Student: The target is the ribonuclease VapC from Streptomycetaceae: MIYLLDTNVVSEITTRPKPAPAVVAWARSVPSTGLYLSVITIAEIEAGIAATPDLVRRAVFERALESIRVDYSDRIAAVGEQEALAYLALHRKLKSTGTSIDPPDALIAATALANGWTLVSRNVKHLARTGALLLNPWEYEG

The starting design is an 87-residue minibinder: SLAEEFERIKAEREELILEEPDSPAGKRYLSSAEDVLFVYAAYLLYNDDDDDDDDDDDEEFKELARNKIPKYRFLREEYEEERRAAQ

Here is the predicted structure of the unmutated complex.
Amino acid sequence: MIYLLDTNVVSEITTRPKPAPAVVAWARSVPSTGLYLSVITIAEIEAGIAATPDLVRRAVFERALESIRVDYSDRIAAVGEQEALAYLALHRKLKSTGTSIDPPDALIAATALANGWTLVSRNVKHLARTGALLLNPWEYEG
Amino acid sequence: SLAEEFERIKAEREELILEEPDSPAGKRYLSSAEDVLFVYAAYLLYNDDDDDDDDDDDEEFKELARNKIPKYRFLREEYEEERRAAQ
């Protein structure tokens, strides 16, 4: 089974000083080969680093991003043709129902939809309208 | 202690660099060592700045470094198994 981690899940397990124990335990329960990121998550982390004014904190986050690239080097999902088609279909669906989801979140959800993967996120109620398979690791009970 | 683990990881990283690992397992192990060391260095910089030392911002990097050690140990084990299998 393949799990696509949203940006907040990756940040929780890599940069939070006191990460939620449930999220850490869940991440350890899944084989590393089943944990995937979107290229969109990489871009969001880059943007967050660029917005970090404290030079020491920025350097730490740059180091963390480099570690993420090494750890997931063969498991960063691109936005190719099937993901782009899924995104346009999702965008039309959300627009027709008046649902507002930020484009990065919608692209990540479309990636999960296009591949049949489970999207791992804290905000499962917000993402439910996408039709993606969802898992909230903050609710993991070991 | 965390300081003792930092010194051990620092020494182990120095040896690993001399081996020049080129496998995915070796690169992940090296990267995890650097991750721990970089975060602990940030903790030391913040802790060295003033004498106002019971503020919790300094402890954020200490806790973050501590939380990365289990991953470091796991990746070290994987790399060492890979090396033994290759010999």

Where do they meet?

Tutor: The binder's second and third helices face target residues I13 to P19 and a largely helical stretch from D54 to D71. Structures and binding changes alike are computed by a model, not measured. Each step alters the binder and is compared with the running best.

Student: First is E34→K + E63→A. E34 forms a salt bridge with target R63, and E63 rests against target P17.

Tutor: Predicted affinity is far lower, with no reliable placement of the binder. Lysine may repel R63, though the alanine could also contribute.

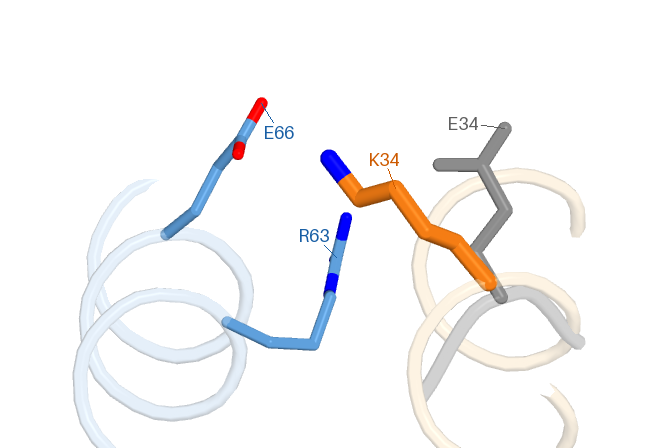
E34→K overlaid on the earlier pose near target R63 and E66, with the old side chain gray, the new orange and the target blue. Dashes in these pictures mark polar contacts in a single prediction; the text counts only contacts that most of the models share.

Student: And R28→K + N67→F? Binder R28 lies against target V70 and D71, while N67 hydrogen-bonds to target P17's backbone.

Tutor: The modelled interaction gets much weaker, and the pose becomes uncertain. Phenylalanine's side chain cannot hydrogen-bond as asparagine's does, which is one possible cause.

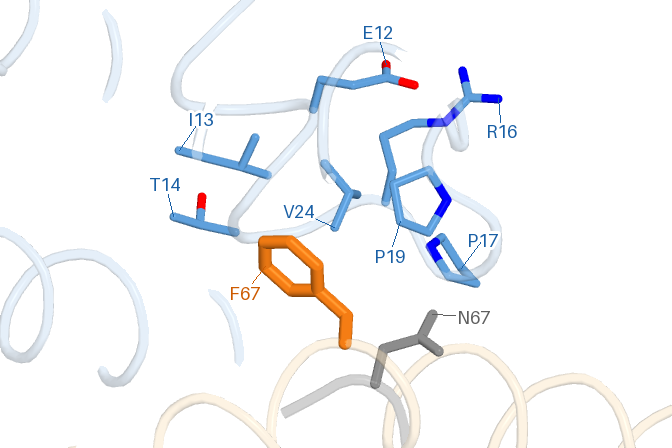
N67→F overlaid on the earlier pose near target T14, R16 and P17.

Student: What about E34→W + A42→V? Besides E34's bridge, this involves A42, which grazes target V56 and V60.

Tutor: It is predicted to diminish binding sharply, leaving no trustworthy pose. Both replacements of E34 remove its negative charge, suggesting that the bridge matters, but neither comes alone.

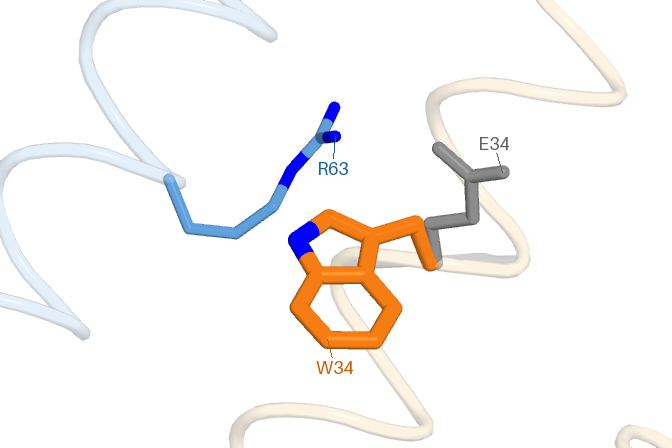
E34→W overlaid on the earlier pose beside target R63.

Student: Next is S31→I + L45→W. S31 hydrogen-bonds to target R63 and touches V70; L45 leans on target V56.

Tutor: This is expected to be a much weaker binder, and it cannot be placed with confidence. Either larger side chain might crowd the interface.

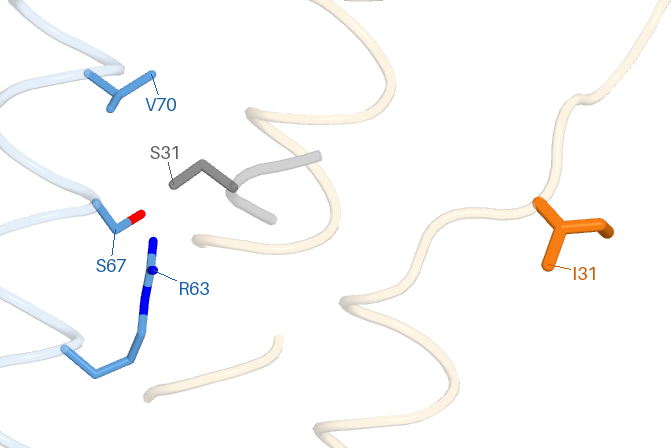
S31→I overlaid on the earlier pose near target R63, S67 and V70.

Student: And D35→L + F38→V? D35 brushes target R63, A64 and S67, and F38 lies against that arginine.

Tutor: Predicted affinity is higher, making this the running best. L35 nestles against target R63 and A64, and V38 against V60 and R63. Binder S31 loses its hydrogen bonding to R63, but N67 and K68 gain bonds to the target backbone at R16 and I13. Aliphatic side chains probably suit this patch, including the arginine's hydrocarbon stem.

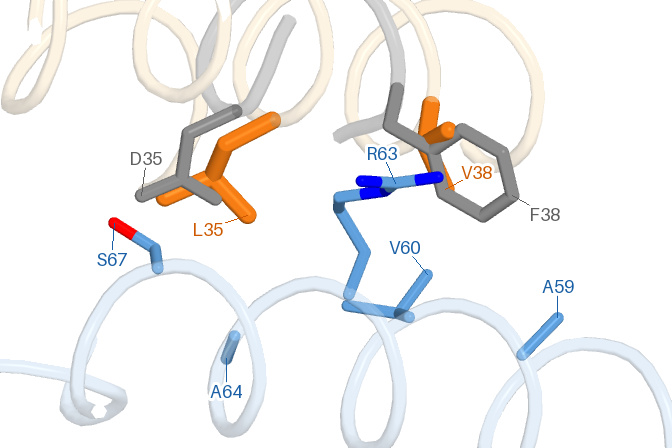
D35→L + F38→V with target V60, R63 and A64.

Student: How about S31→P + K71→F? S31 still touches target V70, and K71 has a salt bridge with target D71.

Tutor: The pair is predicted to be strongly deleterious, with no dependable pose. Proline may distort the helix, and phenylalanine cannot keep the bridge.

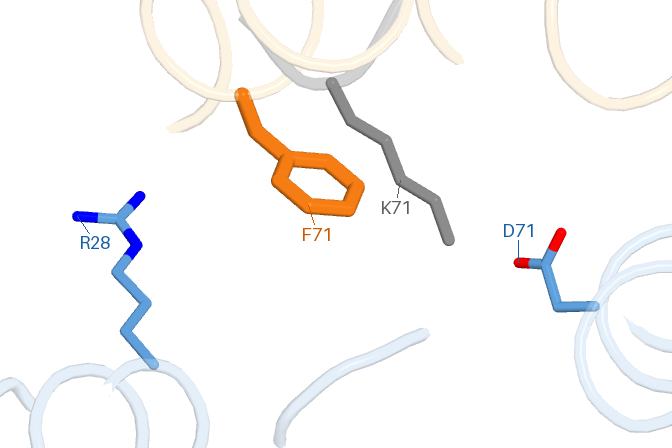
K71→F overlaid on the earlier pose near target R28 and D71.

Student: Then D57→P + F61→Y? D57 bridges to target R57 but sits near the like-charged D54; F61 contacts target R57 and V60.

Tutor: It is predicted to be neutral, so the running best stays. P57 makes no lasting contact, and Y61 keeps only V60. Losing an attraction and a repulsion together may even out.

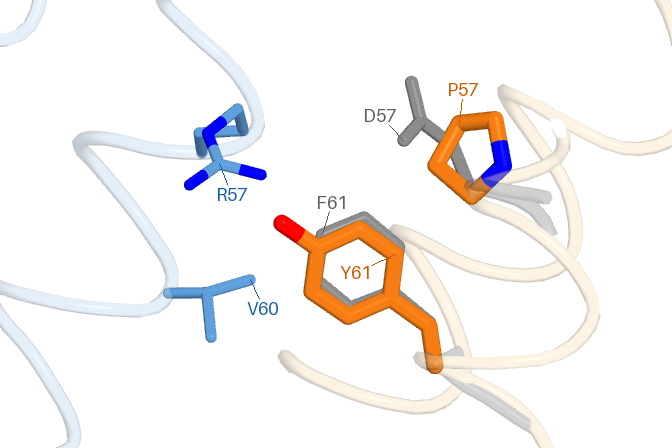
F61→Y + D57→P with target R57 and V60.

Student: What of L45→T + N47→A? L45 rests on target V56, while N47 has no regular partner on the target.

Tutor: The modelled interaction gets stronger, and both changes are kept. T45 only skims V56, and A47 stays out of contact, so the contacts don't explain the gain.

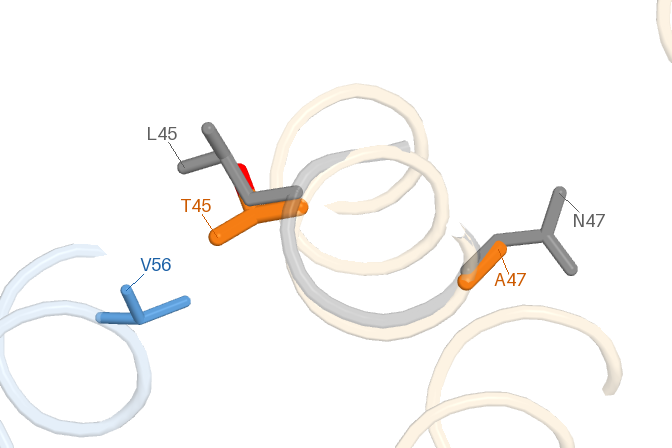
L45→T + N47→A near target V56.

Student: And S31→N + E60→K? S31 sits against target V70; E60 touches target P17 and bridges to R57.

Tutor: Predicted affinity is lower. N31 hydrogen-bonds to target R63, while K60 keeps P17 but loses the bridge. Reversing the charge near R57 plausibly outweighs the new bond.

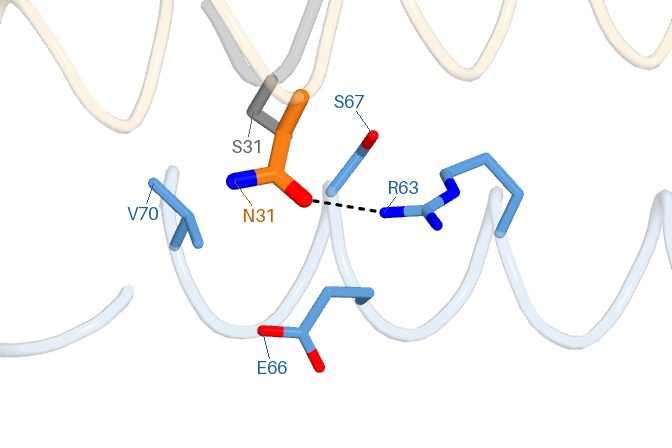
S31→N with target R63, S67 and V70.

Student: Next comes V39→I + K68→R. V39 grazes target V60; K68 touches target T14 and hydrogen-bonds to the backbone of I13 and T14.

Tutor: Predicted binding is about the same, and neither is kept. I39 still only grazes V60, and R68 merely brushes target I13, T14 and S67. Why the lost bonds cost so little is unclear.

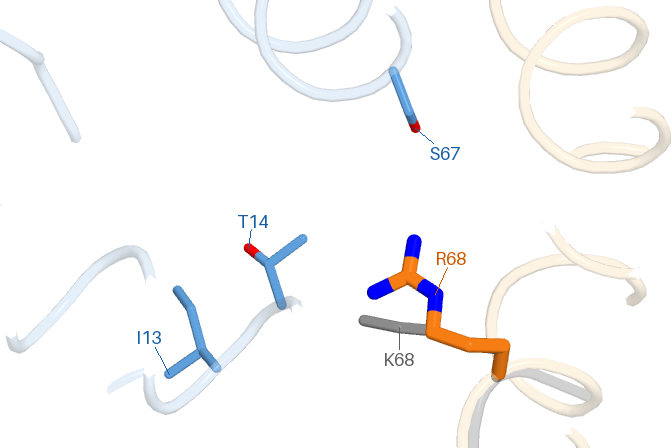
K68→R with target I13, T14 and S67.

Student: What about T45→L + E60→A? T45 skims target V56, and E60 has its contacts with target P17 and R57.

Tutor: This is expected to be a weaker binder. L45 regains V56, while A60 loses the bridge and hardly reaches P17. That again points to the glutamate, though restoring leucine also partly undoes an earlier favorable pair.

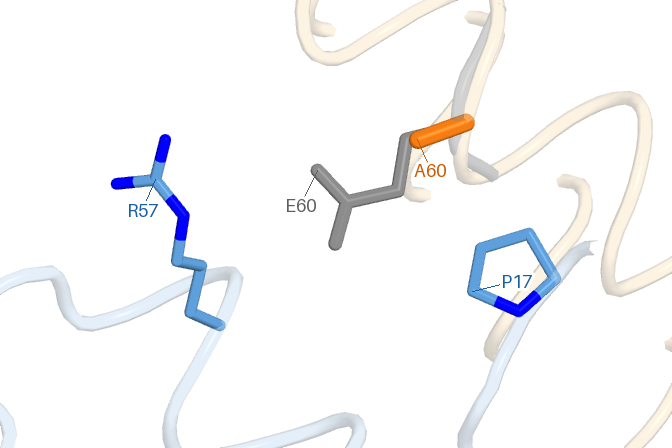
E60→A with target P17 and R57.

Student: And F61→M + F74→R? F61 lies against target R57 and V60, while F74 makes no consistent target contact.

Tutor: It is predicted to boost binding and becomes the running best. M61 touches V60, and R74 lies against target R28 despite their like charges. Binder Y46 gains packing with target D54 and a hydrogen bond to R57's backbone. Flexible methionine may let this region settle, but the credit can't be divided.

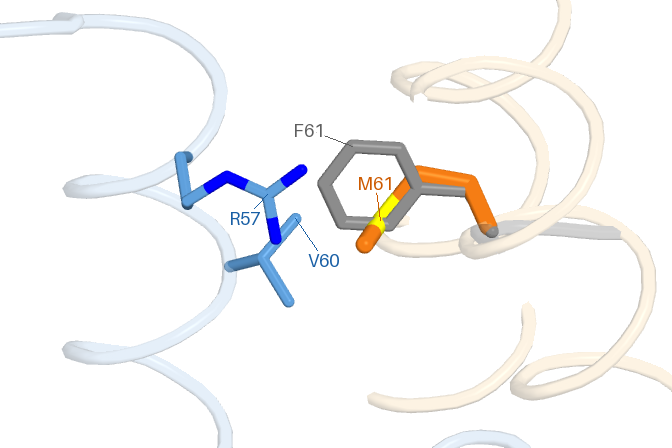
F61→M with target R57 and V60.

Student: Then D22→T + D56→E? D22, in a loop, and D56, in the third helix, have no persistent target contacts.

Tutor: Predicted affinity is essentially unchanged, so neither is adopted. The replacements don't engage the target either, which probably explains it.

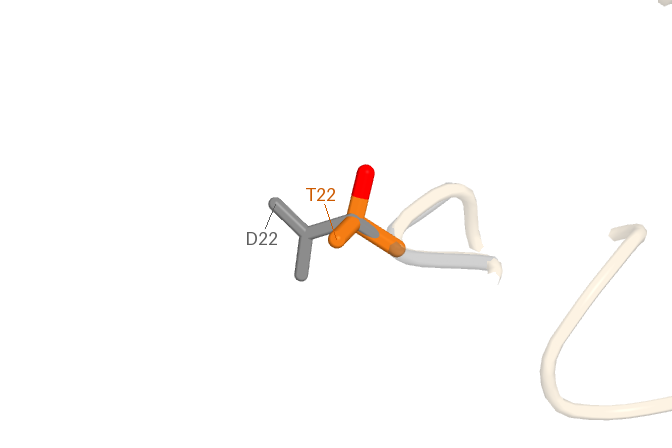
D22→T, with no target residue close enough to draw.

Student: How about V39→I + R83→L? V39 brushes target V60, and R83 doesn't engage the target.

Tutor: The modelled interaction holds level, and the running best stands. I39 again just brushes V60, and L83 finds no partner. Isoleucine's extra carbon seems to add little.

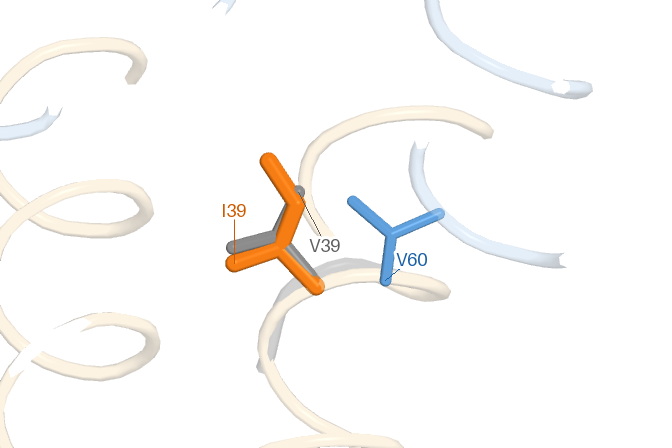
V39→I beside target V60.

Student: And Y46→V + M61→W? Y46 touches target D54 and V56 and hydrogen-bonds to D54 and R57's backbone; M61 contacts target V60.

Tutor: The pair is predicted to be deleterious. V46 loses touch with the target. W61 contacts target R57 and V60, but binder D57 and E60 both lose their bridges to R57. Valine is probably too short, and tryptophan may disturb the arginine.

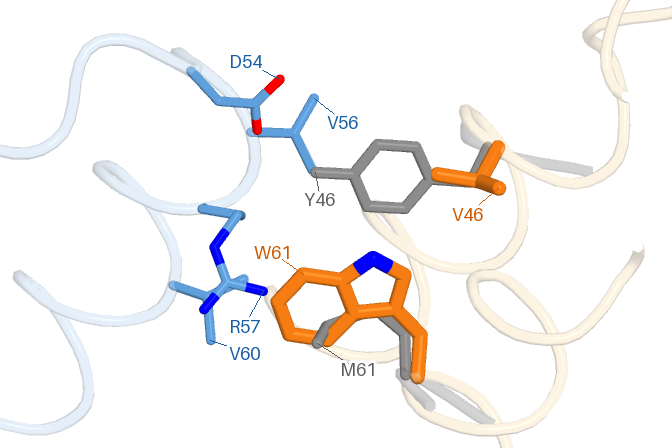
M61→W + Y46→V with target D54, V56, R57 and V60.

Student: What about S31→A + E63→D? S31 touches target V70, and E63 rests against target P17 and K18.

Tutor: It is predicted to be neutral and isn't carried forward. A31 contacts target S67 and V70, D63 keeps both partners and adds a salt bridge with K18, and binder V38 reaches target A59. Position 31 apparently needs no hydroxyl here, and the new bridge brings no evident gain.

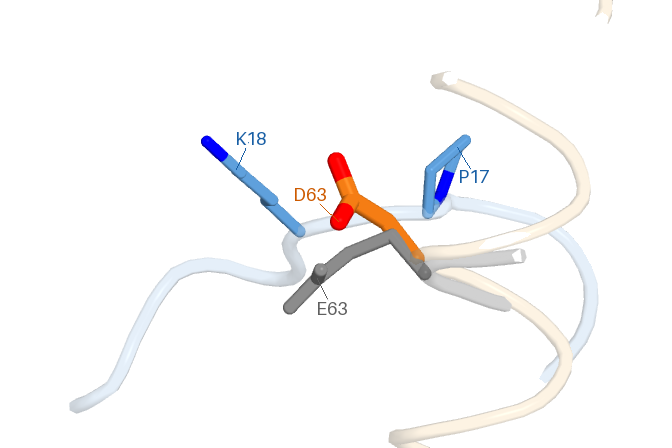
E63→D with target P17 and K18.

Student: Which design is best overall?

Tutor: The one carrying D35→L + F38→V + L45→T + N47→A + F61→M + F74→R. It has a confidently modelled interface and is expected to be a far stronger binder than the start.

Its sequence is: SLAEEFERIKAEREELILEEPDSPAGKRYLSSAELVLVVYAAYLTYADDDDDDDDDDDEEMKELARNKIPKYRRLREEYEEERRAAQ

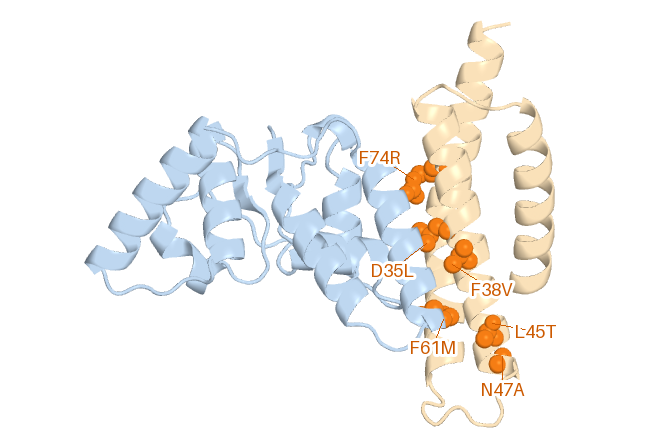
The final complex, with the target pale blue, the binder pale orange and side chains that differ from the start as orange spheres.

Student: So what does this target want?

Tutor: Changes come in pairs, so individual preferences are inferences. The predictions favor acidic E34 and E60 facing target R63 and R57, and aliphatic L35, V38 and M61 over target V60, R63 and A64. They favor Y46 reaching target D54 and R57, N67 hydrogen-bonding to the backbone at target R16 and P17, and K71 opposite target D71. Binder R28, L64 and K68 round out the interface, against target V70, P17 and T14 respectively, though position 68 appears to tolerate arginine.

The predictions also favor a small residue at binder position 31 and, tentatively, threonine at 45 with alanine at 47, and arginine at 74 alongside M61. They argue against bulk or proline at 31, removing or reversing the charges at 34, 60 and 71, and giving up the hydrogen-bonding side chains at 46 and 67.